Engineer: The target is the putative pre-16S rRNA nuclease from Chlamydiota.

Target sequence: MRVVAIDYGLVRIGVAITDNLKLIAYPFKTVQTAKNFEKTSQNILDALKEHLNEIETIIIGLPLSLKGSMSQMATEIQKFVEVLKTKTTIPIKFCDERLTSVMAERHLKDNLKLNRKKRSKIIDPIAATILLQDYIQIYNI

Starting minibinder sequence: NPGSPAGRERQDMLIAFIIARIYLFRRLLRKGHVSPRERRVIDAAAETAREAAREYPGNEDIRSLAADLERLYRRLQ

The predicted pose of the binder on its target:
């Protein structure tokens, strides 16, 4: 069974997926964020349609402040997840981005080697992939 | 077919994969130790990057990133 990670953004959503043994996280797709949560949920589930029966868990990053307080984006993501839960029976778990998101943002900005205009469709899945790999290593899934 | 739309998408995803693995390897180097589970992950990632460079020898980004990952991999041994 695989794990999927979602890096939710107001414009685009990065998606990553594991192998069936949950050893390696792979970048999967960039999905467009729609104007409402129901369409956004459908866009994500459509992207995953060929794998839906082999996904055991969907994780989603929750960007809390460094002091642990709820950010406006974290509140938005929680509202989105309530809608996504109505569209799938796959369990959804939050991942505390304080441990992974600070490292991921720093590394993405400091270590991008790409010098092409194509970076936007590669960058979003990178963040989701880092989140997913940290999840499967840190939380002993 | 590396020049097809599907082949170009695969190359972009391999680039994203290798970049994400460079971040992981650097974090493991800073941690200073590698667990048996982490060892399996870095070994598989290094092999995937080597295969990507062999599959797409004309992709300079893949070759450069795979070389970077290999250097980090050597330091993790």
């Amino acid at each position: 069974m695989r794990v999927v990670a979602i890096d939710y953004g107001l414009v685009r959503i990065g998606v990553a997926i594991t192998d069936n043994l949950k050893l390696i996280a792979y970048p999967f797709k960039t999905v467009q964020t729609a104007k409402n949560f129901e369409k956004t949920s459908q866009n994500i589930l459509d992207a995953l349609k060929e794998h839906l029966n082999e996904i055991e868990t969907i994780i989603i990053g929750l960007p809390l402040s460094l002091k642990g307080s709820m950010s406006q984006m974290a509140t938005e993501i929680q509202k989105f997840v309530e809608v996504l839960k109505t569209k799938t029976t796959i369990p959804i778990k939050f991942c505390d981005e304080r441990l992974t998101s600070v490292m991921a943002e720093r590394h993405l900005k400091d270590n991008l080697k790409l010098n092409r205009k194509k970076r936007s469709k590669i960058i979003d899945p990178i963040a989701a992939t880092i989140l997913l790999q940290d999840y499967i290593q840190i939380y002993n899934i | 077919n590396p020049g097809s739309p599907a082949g170009r998408e695969r190359q972009d995803m391999l680039i994203a994969f290798i970049i994400a693995r460079i971040y992981l390897f650097r974090r493991l180097l800073r941690k200073g130790h590698v667990s048996p589970r982490e060892r399996r992950v870095i070994d598989a990632a290094a092999e995937t990057a080597r295969e990507a460079a062999r599959e797409y020898p004309g992709n300079e980004d893949i070759r450069s990133l795979a070389a970077d990952l290999e250097r980090l991999y050597r330091r993790l041994q």

Analyst: All structures and binding effects discussed here are computed, not measured.

Engineer: What does Y23F, in the binder's first helix, do?

Analyst: It is predicted to boost binding, and this mutant becomes the baseline. Y23 rests against the target's I130, while phenylalanine keeps that contact and adds M103. Removing the hydroxyl probably suits these two nonpolar neighbours.

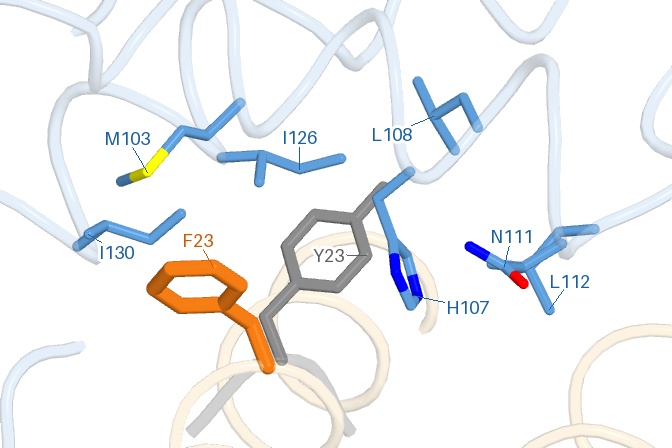
Y23F, with the old side chain in gray, the new one in orange, and target residues including M103 and I130 in blue. Throughout, dashed lines are the polar contacts of just the one model drawn; the description keeps to bonds found in a majority of the models.

Engineer: How about K31R, further along that helix?

Analyst: This mutant underperforms in silico, so K31 stays. Neither side chain holds a steady contact with the target. Elsewhere, the binder's V41 loses its packing against target L23, which may point to an indirect effect.

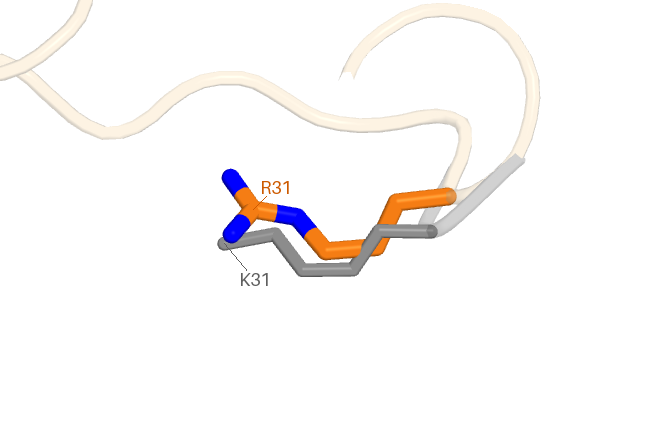
K31R, with no target residue near enough to be drawn.

Engineer: What happens with V41K in the second helix?

Analyst: It is expected to reduce affinity and is dropped. Lysine still meets the target's L23, and hydrogen bonds appear from the binder's A20 backbone to target Q133 and from binder E38 to target Q137. However, binder R37 loses its bond to the target's K22 backbone. A charged residue may be a poorer partner for leucine than valine is.

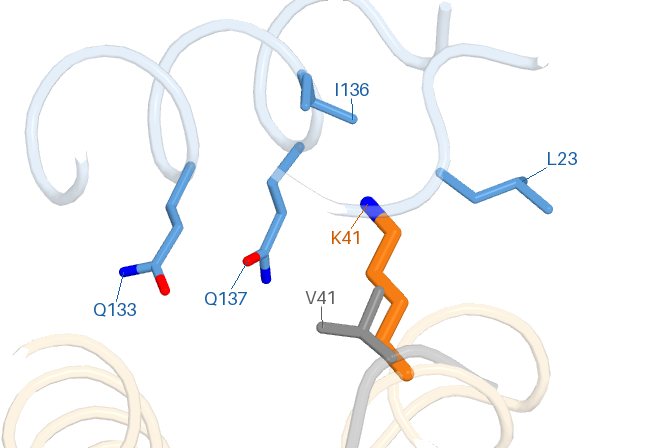
V41K beside target residues L23, Q133, I136 and Q137.

Engineer: And D68V in the third helix?

Analyst: That is predicted to be damaging, so the baseline stands. D68 only grazes the target's L112, and valine has no lasting contact. So small a change in contacts doesn't explain the result.

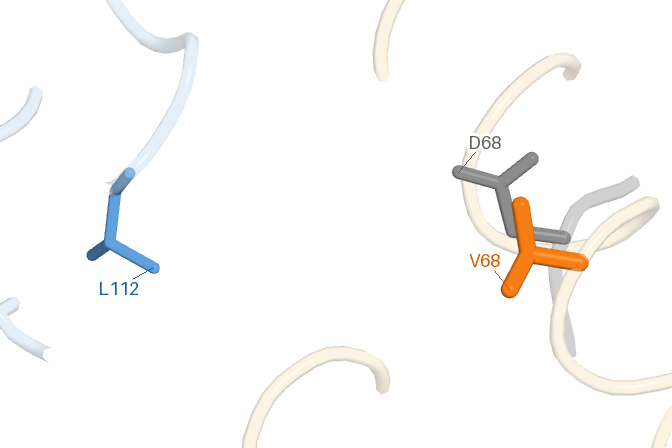
D68V with target residue L112.

Engineer: How does E9I, early in the first helix, fare?

Analyst: It is predicted to diminish binding and is set aside. Neither residue engages the target steadily in this comparison. The salt bridge between binder D12 and target K121 disappears, though that need not be the cause.

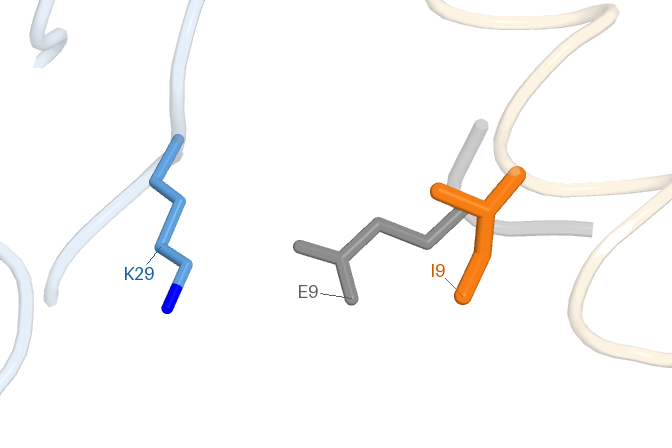
E9I with target residue K29.

Engineer: What about reversing a charge in the second helix with R37E?

Analyst: The mutant underperforms the baseline in silico, and R37 remains. Arginine donates a hydrogen bond to the target's K22 backbone, whereas glutamate merely brushes L23 and N140. The binder's A44 also loses contact with target I24. Glutamate's inability to donate that bond is a plausible reason.

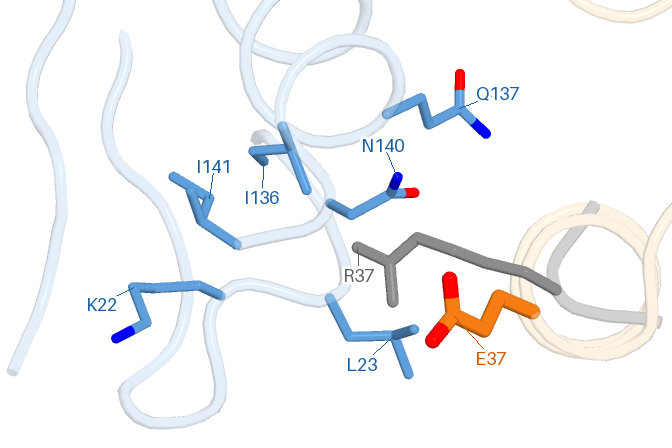
R37E near target residues including K22, L23 and N140.

Engineer: What comes of I15Y in the first helix?

Analyst: It is predicted to be severely damaging and is discarded. I15 makes only glancing contact with the target's L114, K118 and I122, while tyrosine presses against L114 and I122. The fuller contact doesn't account for the loss, but perhaps a large ring with a polar tip is hard to accommodate here.

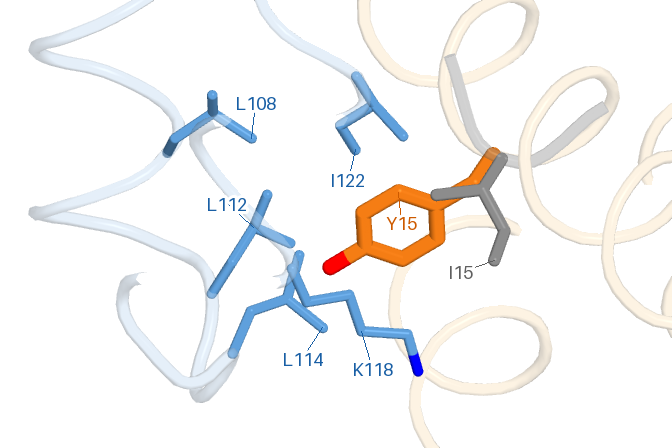
I15Y among target residues including L114, K118 and I122.

Engineer: Back at binder position 23, what does F23V do?

Analyst: It is expected to enhance affinity greatly, making this the new baseline. Phenylalanine lies against the target's M103 and I130, and valine against H107 and I130. Binder L24 gains packing with target Q133, and binder R37 gains a hydrogen bond to target Q137, although binder D12 loses its salt bridge to K121. The smaller side chain may let the helix settle more snugly.

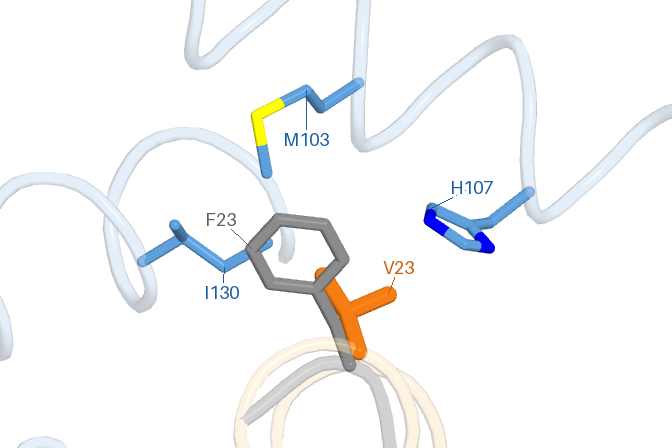
F23V with target residues M103, H107 and I130.

Engineer: And R21Y, in the same helix?

Analyst: This mutant outperforms the baseline in silico and replaces it. Tyrosine preserves arginine's hydrogen bonds to the target's A25 backbone and Q133, along with the packing against Q133. Elsewhere, binder M13, I22 and V23 gain contacts with target F28, H107 and M103, respectively. A stiffer, uncharged side chain making the same bonds may help seat the whole helix.

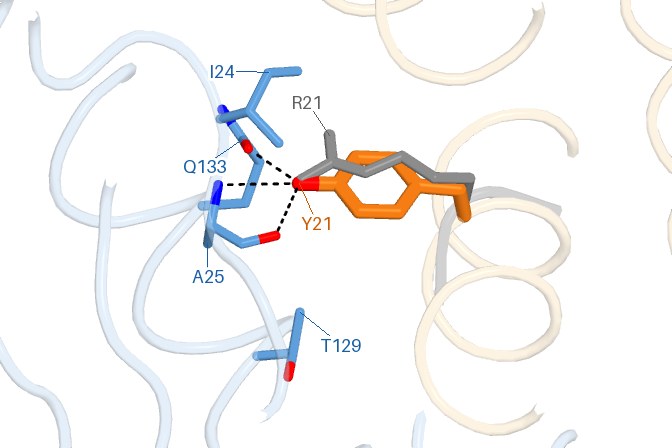
R21Y with target residues I24, A25, T129 and Q133.

Engineer: What does trimming a nearby side chain with I19V do?

Analyst: It is predicted to be tolerated, with no gain, so I19 stays. Both residues touch the target's I126, and valine trades H107 for L108. The binder's V23 and R27 lose contact with target M103 at no evident net cost.

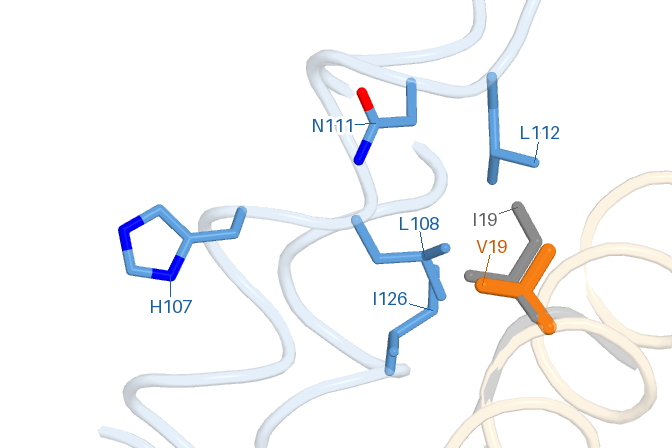
I19V near target residues including H107, L108 and I126.

Engineer: How does R26T, later in the first helix, compare?

Analyst: Predicted binding is about the same, and the baseline is kept. R26 forms a hydrogen bond with the target's H107, while threonine has no stable partner. That bond therefore looks dispensable.

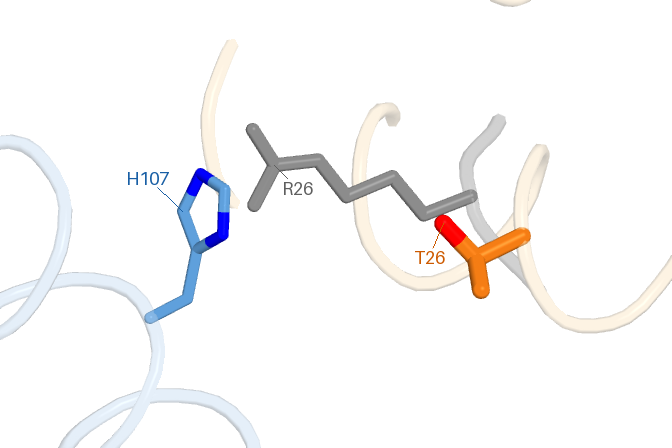
R26T with target residue H107.

Engineer: What about an aromatic ring at binder position 19, I19F?

Analyst: It performs on a par with the baseline in silico and isn't adopted. Phenylalanine keeps the target's I126 and reaches L108, K109 and L112 in place of H107. Binder R27 gains packing and a hydrogen bond with target S101, but binder I22 and R26 let go of H107, and V23 of M103. These gains and losses may cancel.

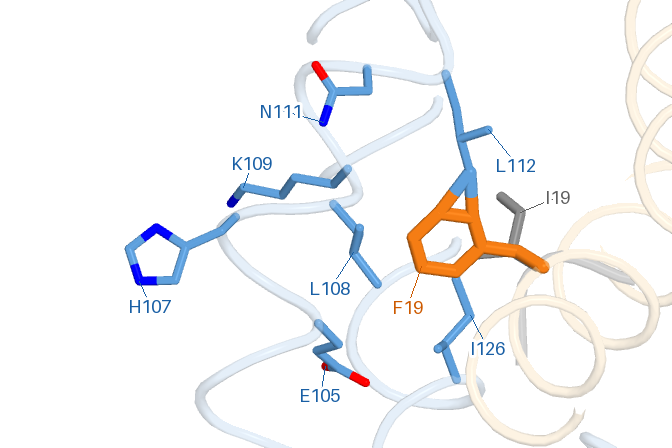
I19F among target residues including L108, K109, L112 and I126.

Engineer: And a negative charge there, I19E?

Analyst: Affinity is expected to change little, so isoleucine remains. Glutamate retains contact with the target's I126 but not H107, and binder I15 comes away from target I122. The position doesn't seem to require a hydrophobic residue.

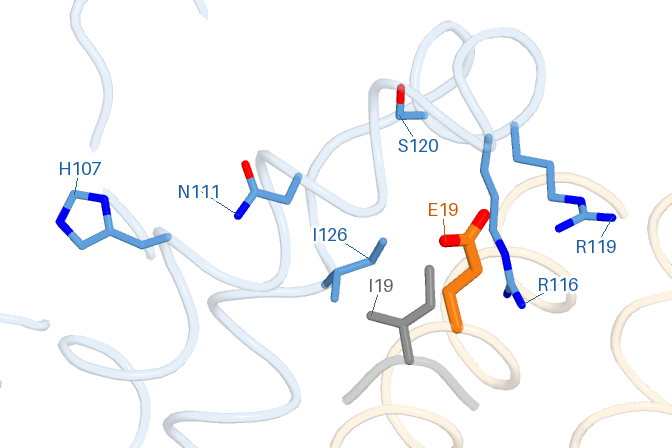
I19E near target residues including H107, R116, R119 and I126.

Engineer: What is the effect of R27L in the first helix?

Analyst: The mutation is predicted to be neutral and isn't carried forward. Leucine lies against the target's M103 as arginine does, but cannot make the salt bridge to D134. That charge pair apparently adds little overall.

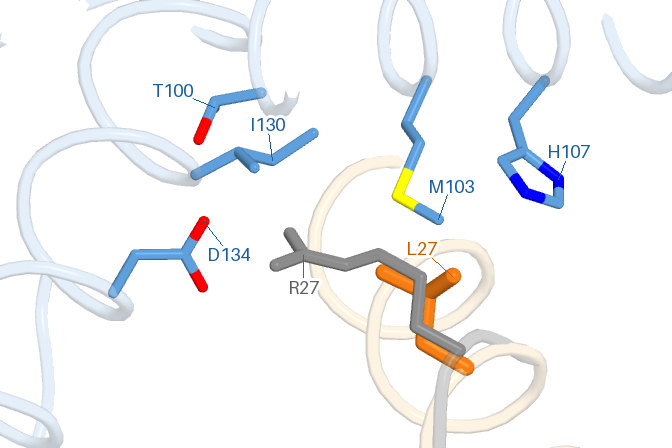
R27L near target residues including M103 and D134.

Engineer: How does the polar but uncharged I19Q do?

Analyst: It is predicted to be tolerated, leaving the baseline as it is. Glutamine swaps the target's H107 for L112 and keeps I126. Every residue tried here reaches I126, which may be all the position needs.

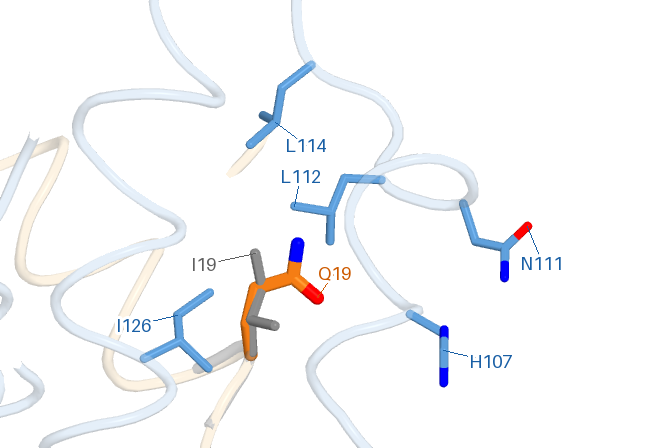
I19Q near target residues including H107, L112 and I126.

Engineer: Returning to binder position 15, what about I15V?

Analyst: It roughly matches the baseline in silico, so I15 is retained. Isoleucine now sits against the target's I122, which valine only skims. Set beside I15Y, this suggests that the site accepts a smaller side chain much more readily than a bulky ring.

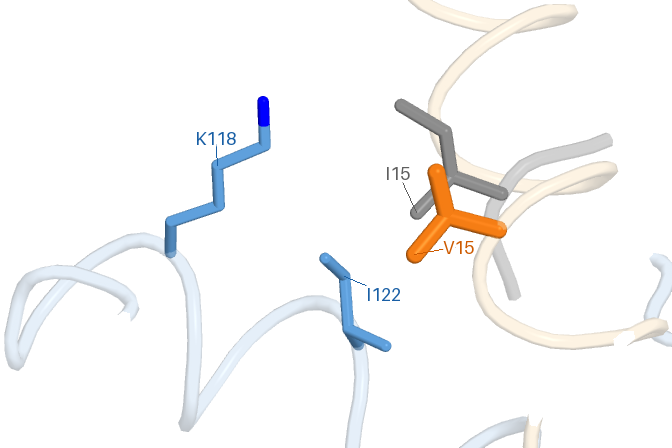
I15V with target residues K118 and I122.

Engineer: And R26I, a hydrophobic residue at binder position 26?

Analyst: No real change in binding is predicted, and R26 stays. Like threonine, isoleucine gives up the hydrogen bond to the target's H107 and finds no steady contact to replace it.

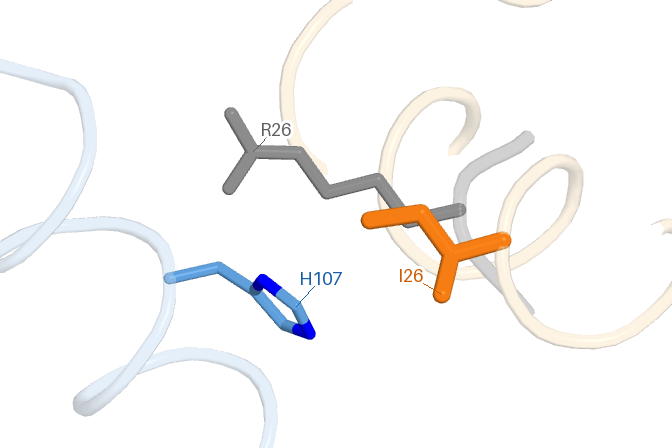
R26I with target residue H107.

Engineer: Which design is best overall?

Analyst: The one carrying R21Y and Y23V, the latter reached through Y23F and then F23V. It far outperforms the starting design in silico, and its interface is predicted with confidence.

Final sequence: NPGSPAGRERQDMLIAFIIAYIVLFRRLLRKGHVSPRERRVIDAAAETAREAAREYPGNEDIRSLAADLERLYRRLQ

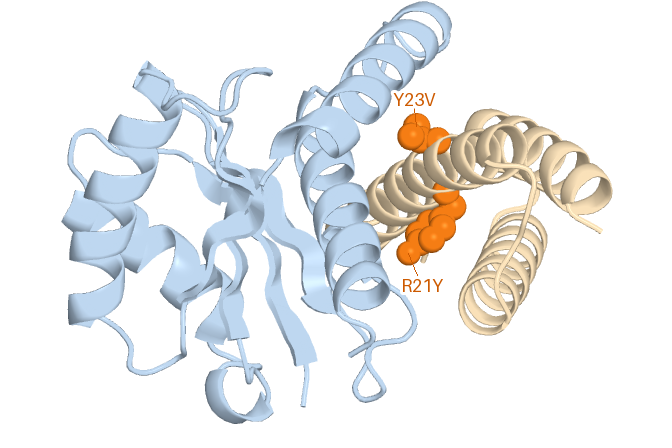
The final complex, with the target in pale blue, the binder in pale orange, and the changed side chains Y21 and V23 as orange spheres.

Engineer: So what does this target want from a binder?

Analyst: The predictions favor a largely nonpolar face on the first helix. Binder M13, A16 and F17 gather around the target's P27, while A20, V23 and L24 cover its T129, I130 and Q133. Of these, only position 23 is varied, and it prefers a compact hydrophobic residue against target M103, H107 and I130: valine over phenylalanine over tyrosine. At position 21, tyrosine is favored over arginine, with hydrogen bonds to the target's A25 backbone and Q133.

On the second helix, the predictions favor a hydrogen bond donor at 37 for the target's K22 backbone, and a nonpolar residue at 41 beside its L23 and I24. Back on the first, position 15 suits isoleucine or valine, while 19, 26 and 27 accept every replacement tried.

The mutation most clearly to avoid is I15Y. V41K and R37E are also predicted to diminish binding, as are E9I, K31R and D68V, despite those three sites having little or no target contact when mutated. Binder E9 does form a salt bridge with target K29 in the final model, another reason not to assume that a seemingly idle residue is free to change.